# Reading side-chain swaps in a helical minibinder

How can a small helical protein cover a patch of greasy side chains while satisfying the charges and backbone groups around it? That is the problem at this site on UDP-N-acetylglucosamine diphosphorylase/glucosamine-1-phosphate N-acetyltransferase, from the Terrabacteria group. All structures and binding outcomes here come from computation, and none is measured.

Target sequence: MGPFSRLRPGSVLDDGVRVGTHAEIKNSHIGAGTAIAHFSAVLDSDVGVGANIGAGTVTANFDGLDKHRTEIGDRAQVGSDTILVAPVRVGDDAYTAAGSVITADVPAGSLAVERAEQKIVPGWTERRRGRRKGEDST

Starting binder, 65 residues: SKDDEYIALIENAKNAFEIVRVLMYIKMEAGYFSPRVIEAAKRKAEETWSPKNTKAVKLVILSLQ

Predicted starting complex, target first:
């Protein structure tokens, strides 16, 4: 378990679990061989065997009224900077793309992508300076 | 003050997910969020990012308290 990390009450970590720095685990069961990277909070969660919880991931377990649980399946790959809004289930072998806010279940073997599609504005810098050339049609 | 330092980190965050990492840092160092820190995080999110990301940050604040 890395420095500045807390294992809070109600948590069970099975054999071979790895926890990074500045992480918090509370009221959760973490299956064998699962890795939880730094700056992650795994709260009120059941996590399977061999999963990977990417850095900066938080299970948002409290909605202002009630606490809810998160389920993360075996071998799930939760991308860095995922926010999981409980109640939610990420199935076995599922993936969440980095930087996603997940509010609905992710079926087993699926990829969830919840972020704006990347947009590229070609020539942005030149257009912003107010300089135009008559050759932008190609 | 410590609150001033924490607020500066919040103000320098580039996106909603950096705020989450800053909140984890504050939580592990101080163990709690002062009212000033909470308001700074909420305001930063409201002024800078989408309603969805702002709501997510607010849920994270609630969940980490």
């Amino acid at each position: 378990m890395g420095p500045f990390s807390r294992l809070r009450p109600g948590s069970v970590l099975d054999d071979g679990v790895r926890v990074g720095t500045h992480a918090e685990i509370k009221n959760s069961h973490i299956g064998a061989g699962t890795a939880i990277a730094h700056f992650s909070a795994v709260l009120d969660s059941d996590v399977g065997v061999g999963a990977n919880i990417g850095a900066g991931t938080v299970t948002a377990n409290f909605d202002g009224l009630d606490k809810h649980r998160t389920e993360i399946g075996d071998r799930a790959q939760v991308g860095s900077d995922t926010i999981l809004v409980a109640p939610v289930r990420v199935g076995d072998d599922a993936y969440t793309a980095a930087g996603s806010v997940i509010t609905a279940d992710v079926p087993a073997g699926s990829l969830a992508v919840e972020r704006a599609e990347q947009k590229i504005v070609p020539g942005w810098t030149e257009r912003r300076r107010g300089r135009r050339k008559g050759e932008d049609s190609t | 003050s410590k609150d001033d330092e924490y607020i500066a980190l919040i103000e320098n965050a580039k996106n909603a997910f950096e705020i989450v990492r800053v909140l984890m840092y504050i939580k592990m160092e101080a163990g709690y969020f002062s009212p000033r820190v909470i308001e700074a995080a909420k305001r930063k999110a409201e002024e800078t990012w989408s309603p969805k990301n702002t709501k997510a940050v607010k849920l994270v604040i609630l969940s980490l308290q």

The binder meets the target through helices 2 and 4. Each variant carries swaps in the binder and is compared with its parent, the best design so far.

## M28I

Does the M28I variant bind less well than the parent? No, it is predicted to bind about as well, and the parent stays. On helix 2, M28 rests against target R6, H22 and E24. The branched isoleucine trades E24 for F4 and keeps a backbone hydrogen bond to R6, though binder K27 loses its own. Gains and losses may roughly cancel.

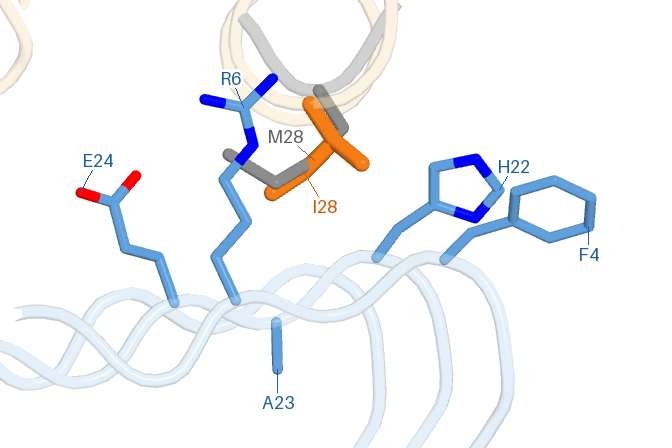
M28I, with the old side chain in gray, the new one in orange, and target F4, R6, H22, A23 and E24 in blue. Here and below, any dashes link polar atoms that lie close in one sampled model; the text goes by what most predictions agree on, which may be fewer bonds.

## I19A

Is it true that I19A leaves binding unaffected? No, predicted binding drops. I19, on helix 2, has no steady contact with the target, yet the variant cannot be placed reliably. The larger side chain may support the binder's own fold in this parent.

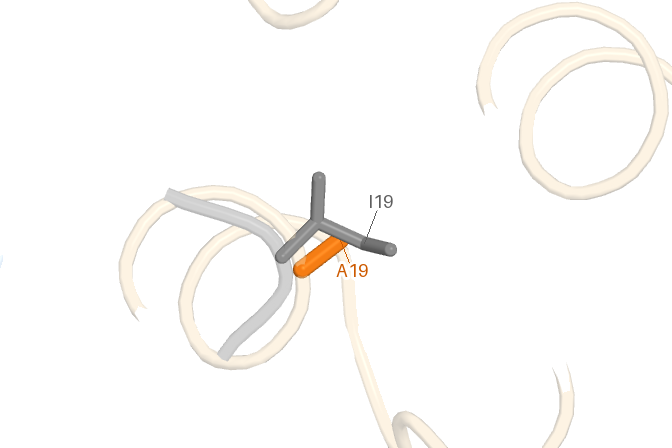
I19A, with no target residue near enough to draw.

## V60I

After V60I, how well does the binder bind? Far less well, the prediction says. V60 on helix 4 nestles against target V58 and I83, while the isoleucine version finds no convincing fit. Both side chains are hydrophobic and branched, which suggests there is no room for an extra carbon.

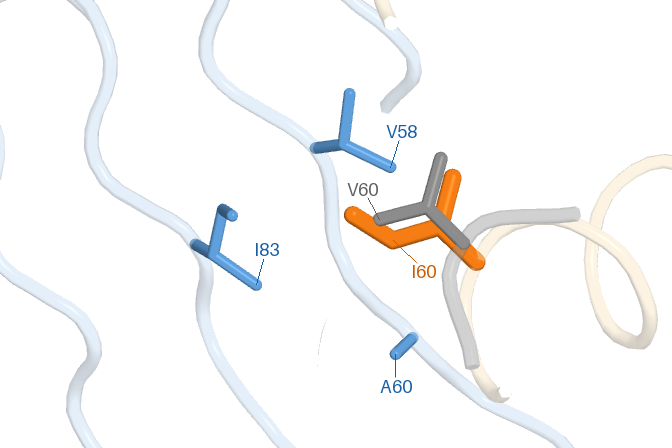
V60I beside target V58, A60 and I83.

## A56I, L59M and S63E

Is it fair to call the A56I, L59M and S63E variant a better binder? No, its modelled binding is far worse. In the parent's helix 4, A56 meets target I83 and V101, L59 meets D63 and V85, and S63 hydrogen-bonds to N61 and F62. The variant's placement is uncertain. Crowding at 56 or a charge at 63 could be responsible, but the swaps are not separated.

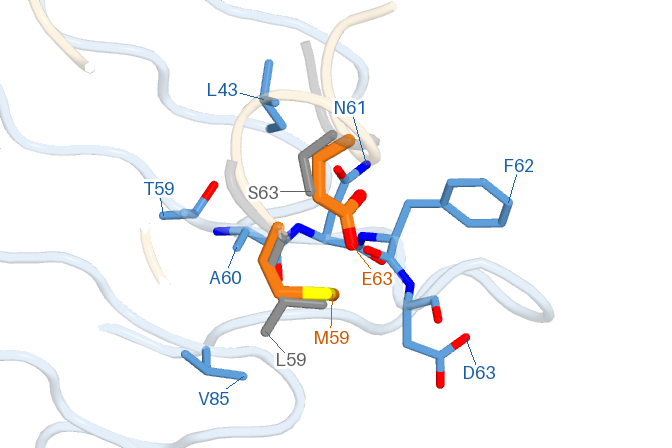
S63E and L59M, overlaid on the parent's pose, with target L43, T59, A60, N61, F62, D63 and V85.

## F17H

Does the F17H variant bind less well than the parent? Yes, it is expected to. On helix 2, F17 lies across target D81, I83, G99 and V101. With histidine, no dependable arrangement emerges, perhaps because a smaller, more polar ring covers the hydrophobic part of that surface poorly.

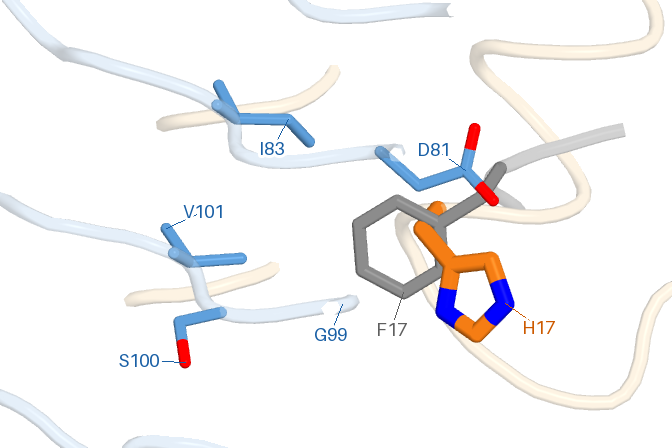
F17H beside target D81, I83, G99, S100 and V101.

## R21L

Would R21L leave binding unchanged? No, computed binding falls. R21 on helix 2 leans on target F39 and A55, hydrogen-bonds to the A55 backbone and forms a salt bridge with D81. Leucine can supply neither polar link, which may be why the variant has no clear position on the target.

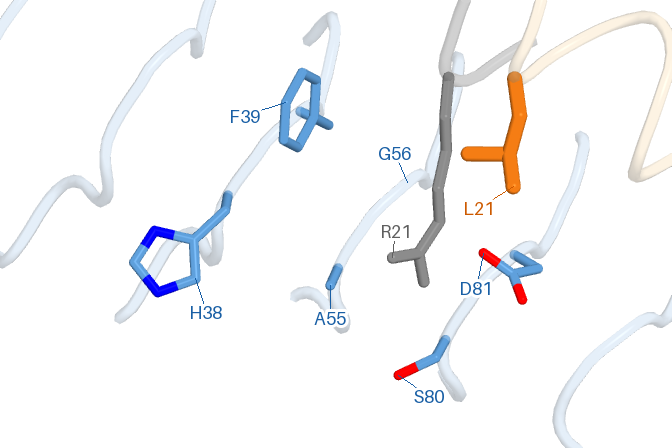
R21L among target H38, F39, A55, G56, S80 and D81.

## R21S, Y25H and L62E

How well does the binder bind after R21S, Y25H and L62E? Far less well in the prediction, with no trustworthy placement. Serine cannot reproduce the salt bridge from R21 to target D81. In the parent, Y25 only grazes target H22 and F39, and L62 brushes F62, D63 and G64. A glutamate there might repel D63, but no single swap can be blamed.

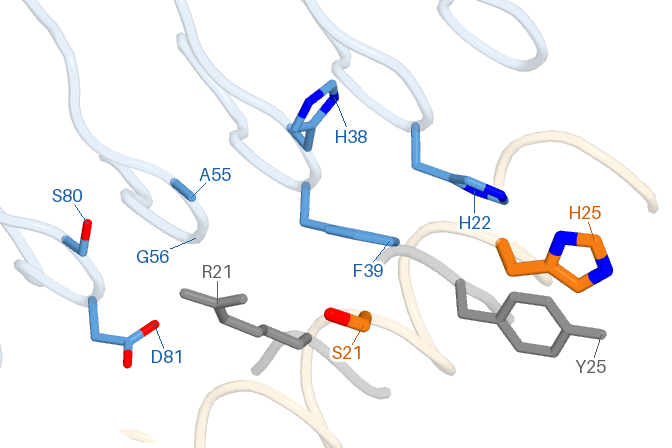
R21S and Y25H with target H22, H38, F39, A55, G56, S80 and D81.

## W49G

Can the W49G variant be called a better binder? Yes, it is predicted to bind better and becomes the parent. Neither residue at this loop position steadily touches the target. Elsewhere, binder M24 gains target V58, while M28 loses its packing against R6 and E24. Glycine may let the loop reseat the helices, though the contacts alone do not explain the gain.

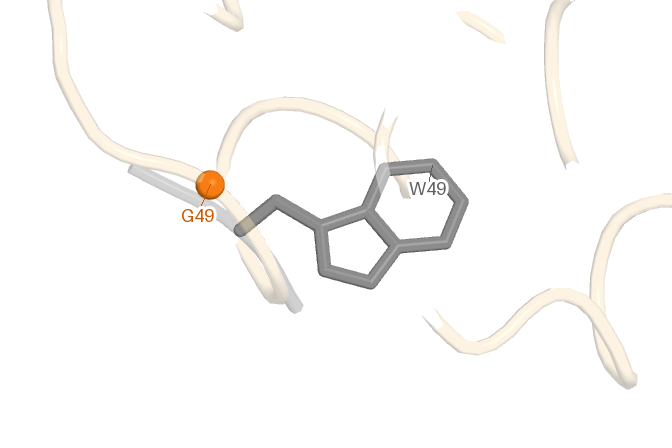
W49G, with no target residue within drawing range.

## S63A

Does the S63A variant bind less well than the parent? Yes, its modelled binding is weaker. Alanine still sits against target A60, but lacks the hydroxyl for hydrogen bonding to N61 and F62. Binder L62 picks up target F62, while M24 loses V58 and L59 loses D63. The new packing apparently cannot cover the losses.

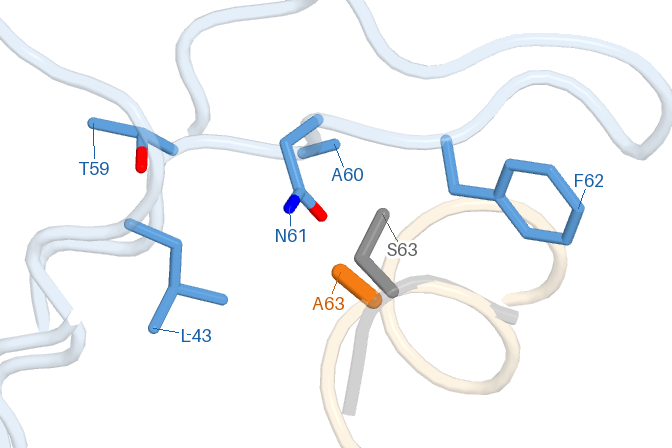
S63A beside target L43, T59, A60, N61 and F62.

## N53L

Is it true that N53L makes no difference to binding? No, predicted binding rises, and the swap joins W49G in the parent. Both side chains at this helix 4 position only skim target V101. Binder M28 regains target E24, while M24 loses S40 and K52 loses V101. These shifts offer no clear explanation, but leucine favors helices more than asparagine does and may steady helix 4.

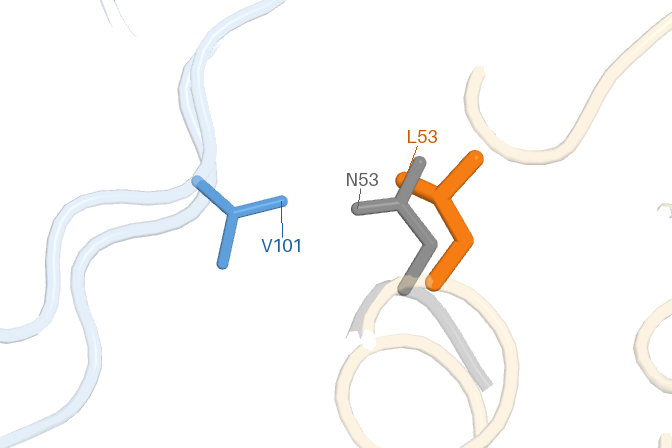
N53L near target V101.

## S63A on the N53L parent

With S63A in this parent, how well does the binder bind? Far less well, according to the computation. The serine's hydrogen bonds disappear, and alanine makes only glancing contact with target L43, T59, A60 and N61. Binder L59 also loses target D63. New contacts from K52 to the target's A116 backbone and from L62 to F62 seem to be poor compensation.

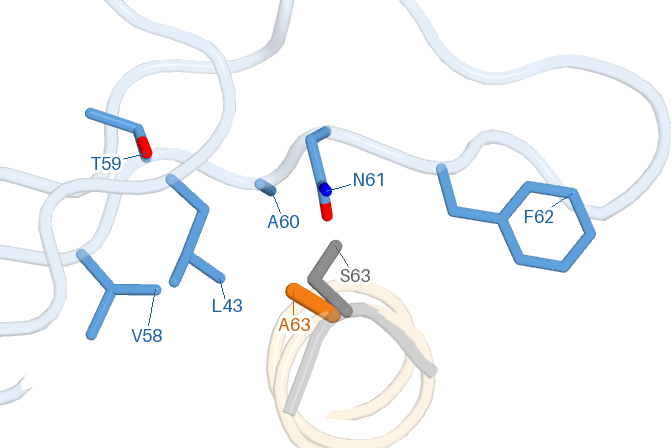
S63A with target L43, V58, T59, A60, N61 and F62.

## M28I on the N53L parent

Is it fair to say M28I improves this parent? No, it is expected to bind worse. Isoleucine again exchanges target E24 for F4 while keeping R6 and H22. The same exchange is neutral in the starting design, so its cost seems to depend on the rest of the binder.

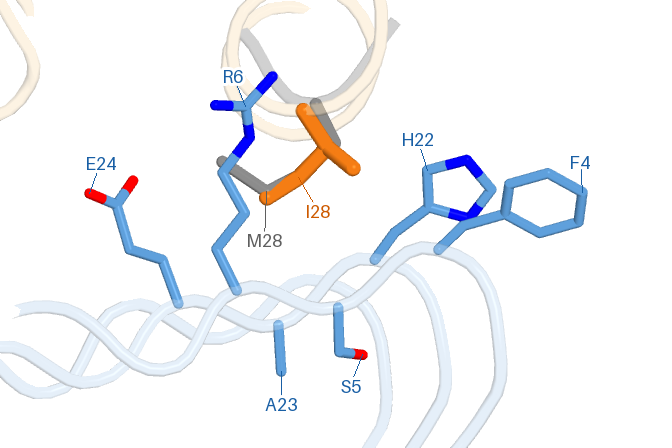
M28I beside target F4, S5, R6, H22, A23 and E24.

## K14P, I19A and M28I

Does the variant with K14P, I19A and M28I bind less well than the parent? No, it is predicted to bind better, and all three swaps are carried forward. Positions 14 and 19 make no steady target contact before or after. I28 meets target F4, R6 and H22, without methionine's E24 contact or backbone hydrogen bond. Binder R21 gains target F39, M24 gains A23 and K52 gains V101, while F17 loses I83 and V101.

I19A and M28I do not help singly in earlier parents. Proline may stiffen the loop at 14 and change how they are accommodated, but K14P is not tested alone, so the credit belongs to the combination.

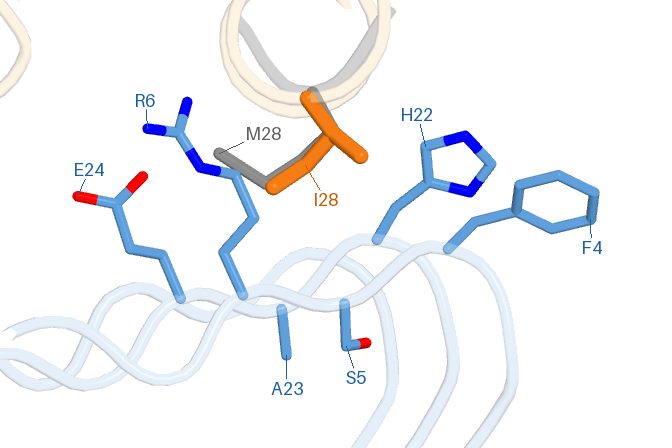
M28I in the combined variant, with target F4, S5, R6, H22, A23 and E24.

## S63A on the K14P, I19A and M28I parent

Would S63A now leave binding unaffected? No, modelled binding drops sharply. Serine links the parent to target N61 and F62, whereas the alanine variant cannot be positioned with confidence. Losses in three different parents point to the hydroxyl as an anchor.

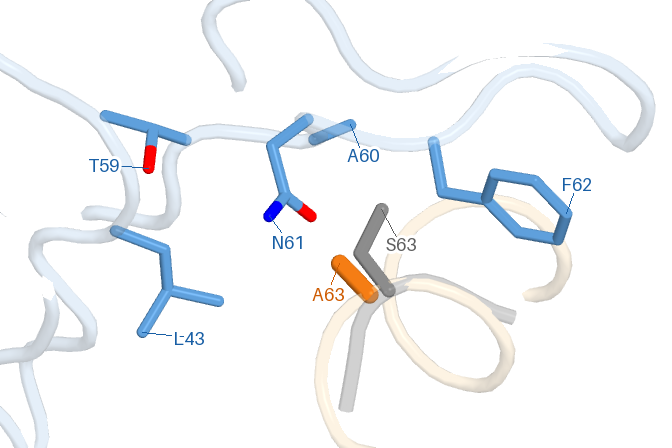
S63A near target L43, V58, T59, A60, N61 and F62.

## S50N

After S50N, how well does the binder bind? Far less well, by prediction. Neither loop residue holds a steady target contact, but binder E29 loses its hydrogen bond to target H22. An altered loop could shift the helices, although the contacts hardly account for so large a drop.

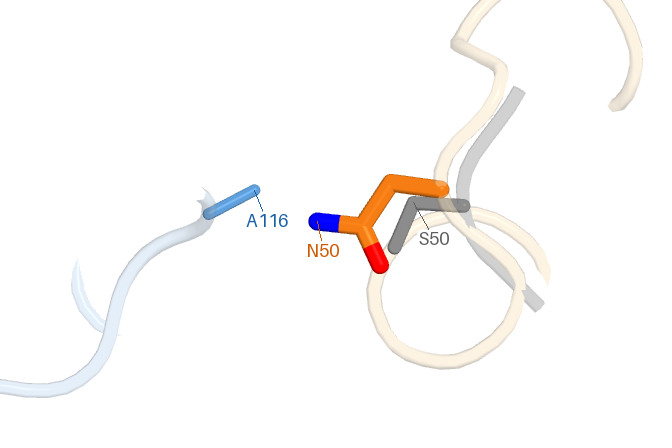
S50N with target A116.

## N12R

Can N12R be said to make a better binder? No, its computed binding is far worse. N12 on helix 1 has no lasting contact with the target, and the arginine variant yields no reliable complex. The contacts leave this unexplained.

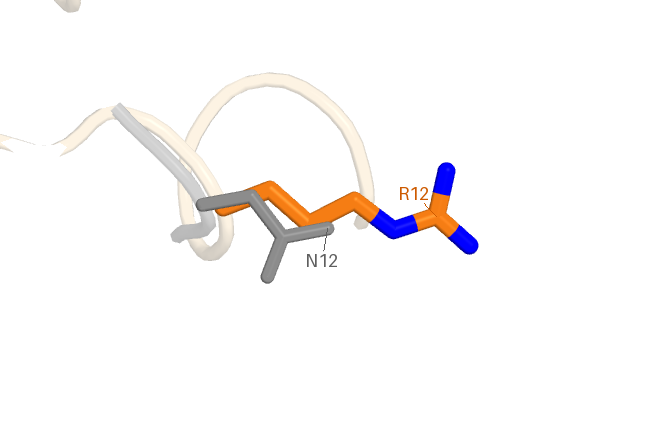
N12R, with no target residue close enough to show.

## The resulting design

Which design comes out best? The one carrying K14P, I19A, M28I, W49G and N53L, which has a confidently modelled interface and is predicted to bind far better than the start.

Final sequence: SKDDEYIALIENAPNAFEAVRVLMYIKIEAGYFSPRVIEAAKRKAEETGSPKLTKAVKLVILSLQ

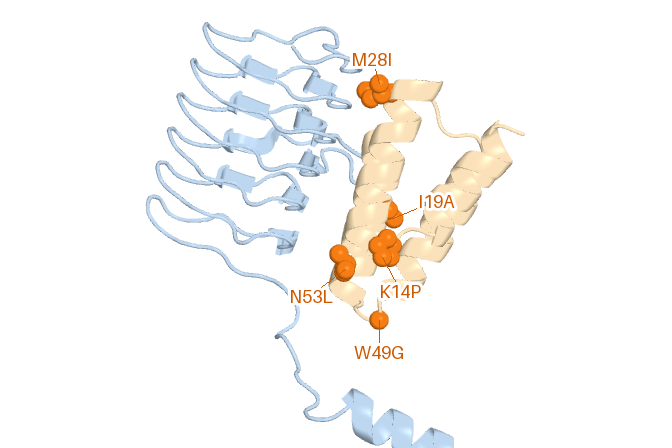
The final complex, with the target pale blue, the binder pale orange and the changed side chains as orange spheres.

What does this target want from a binder? The predictions favor close hydrophobic packing bordered by polar anchors. On helix 2, that means phenylalanine at 17 against target D81 and G99, and arginine at 21 to pair with D81. In the final model, M24 also covers target A23, F39 and A41, I28 reaches F4, K27 pairs with E24, and Y25 and E29 meet H22.

On helix 4, they favor compact side chains: valine at 60 against target V58 and I83, and serine at 63 to hydrogen-bond with N61 and F62. Binder A56 and L59 add hydrophobic contact and K52 pairs with target E114, though none is tested alone.

The predictions argue against enlarging V60, making F17 more polar, or removing the charge at 21 or the hydroxyl at 63. Positions with little or no target contact also need care: glycine at 49 and leucine at 53 are favored, while asparagine at 50 and arginine at 12 are best avoided.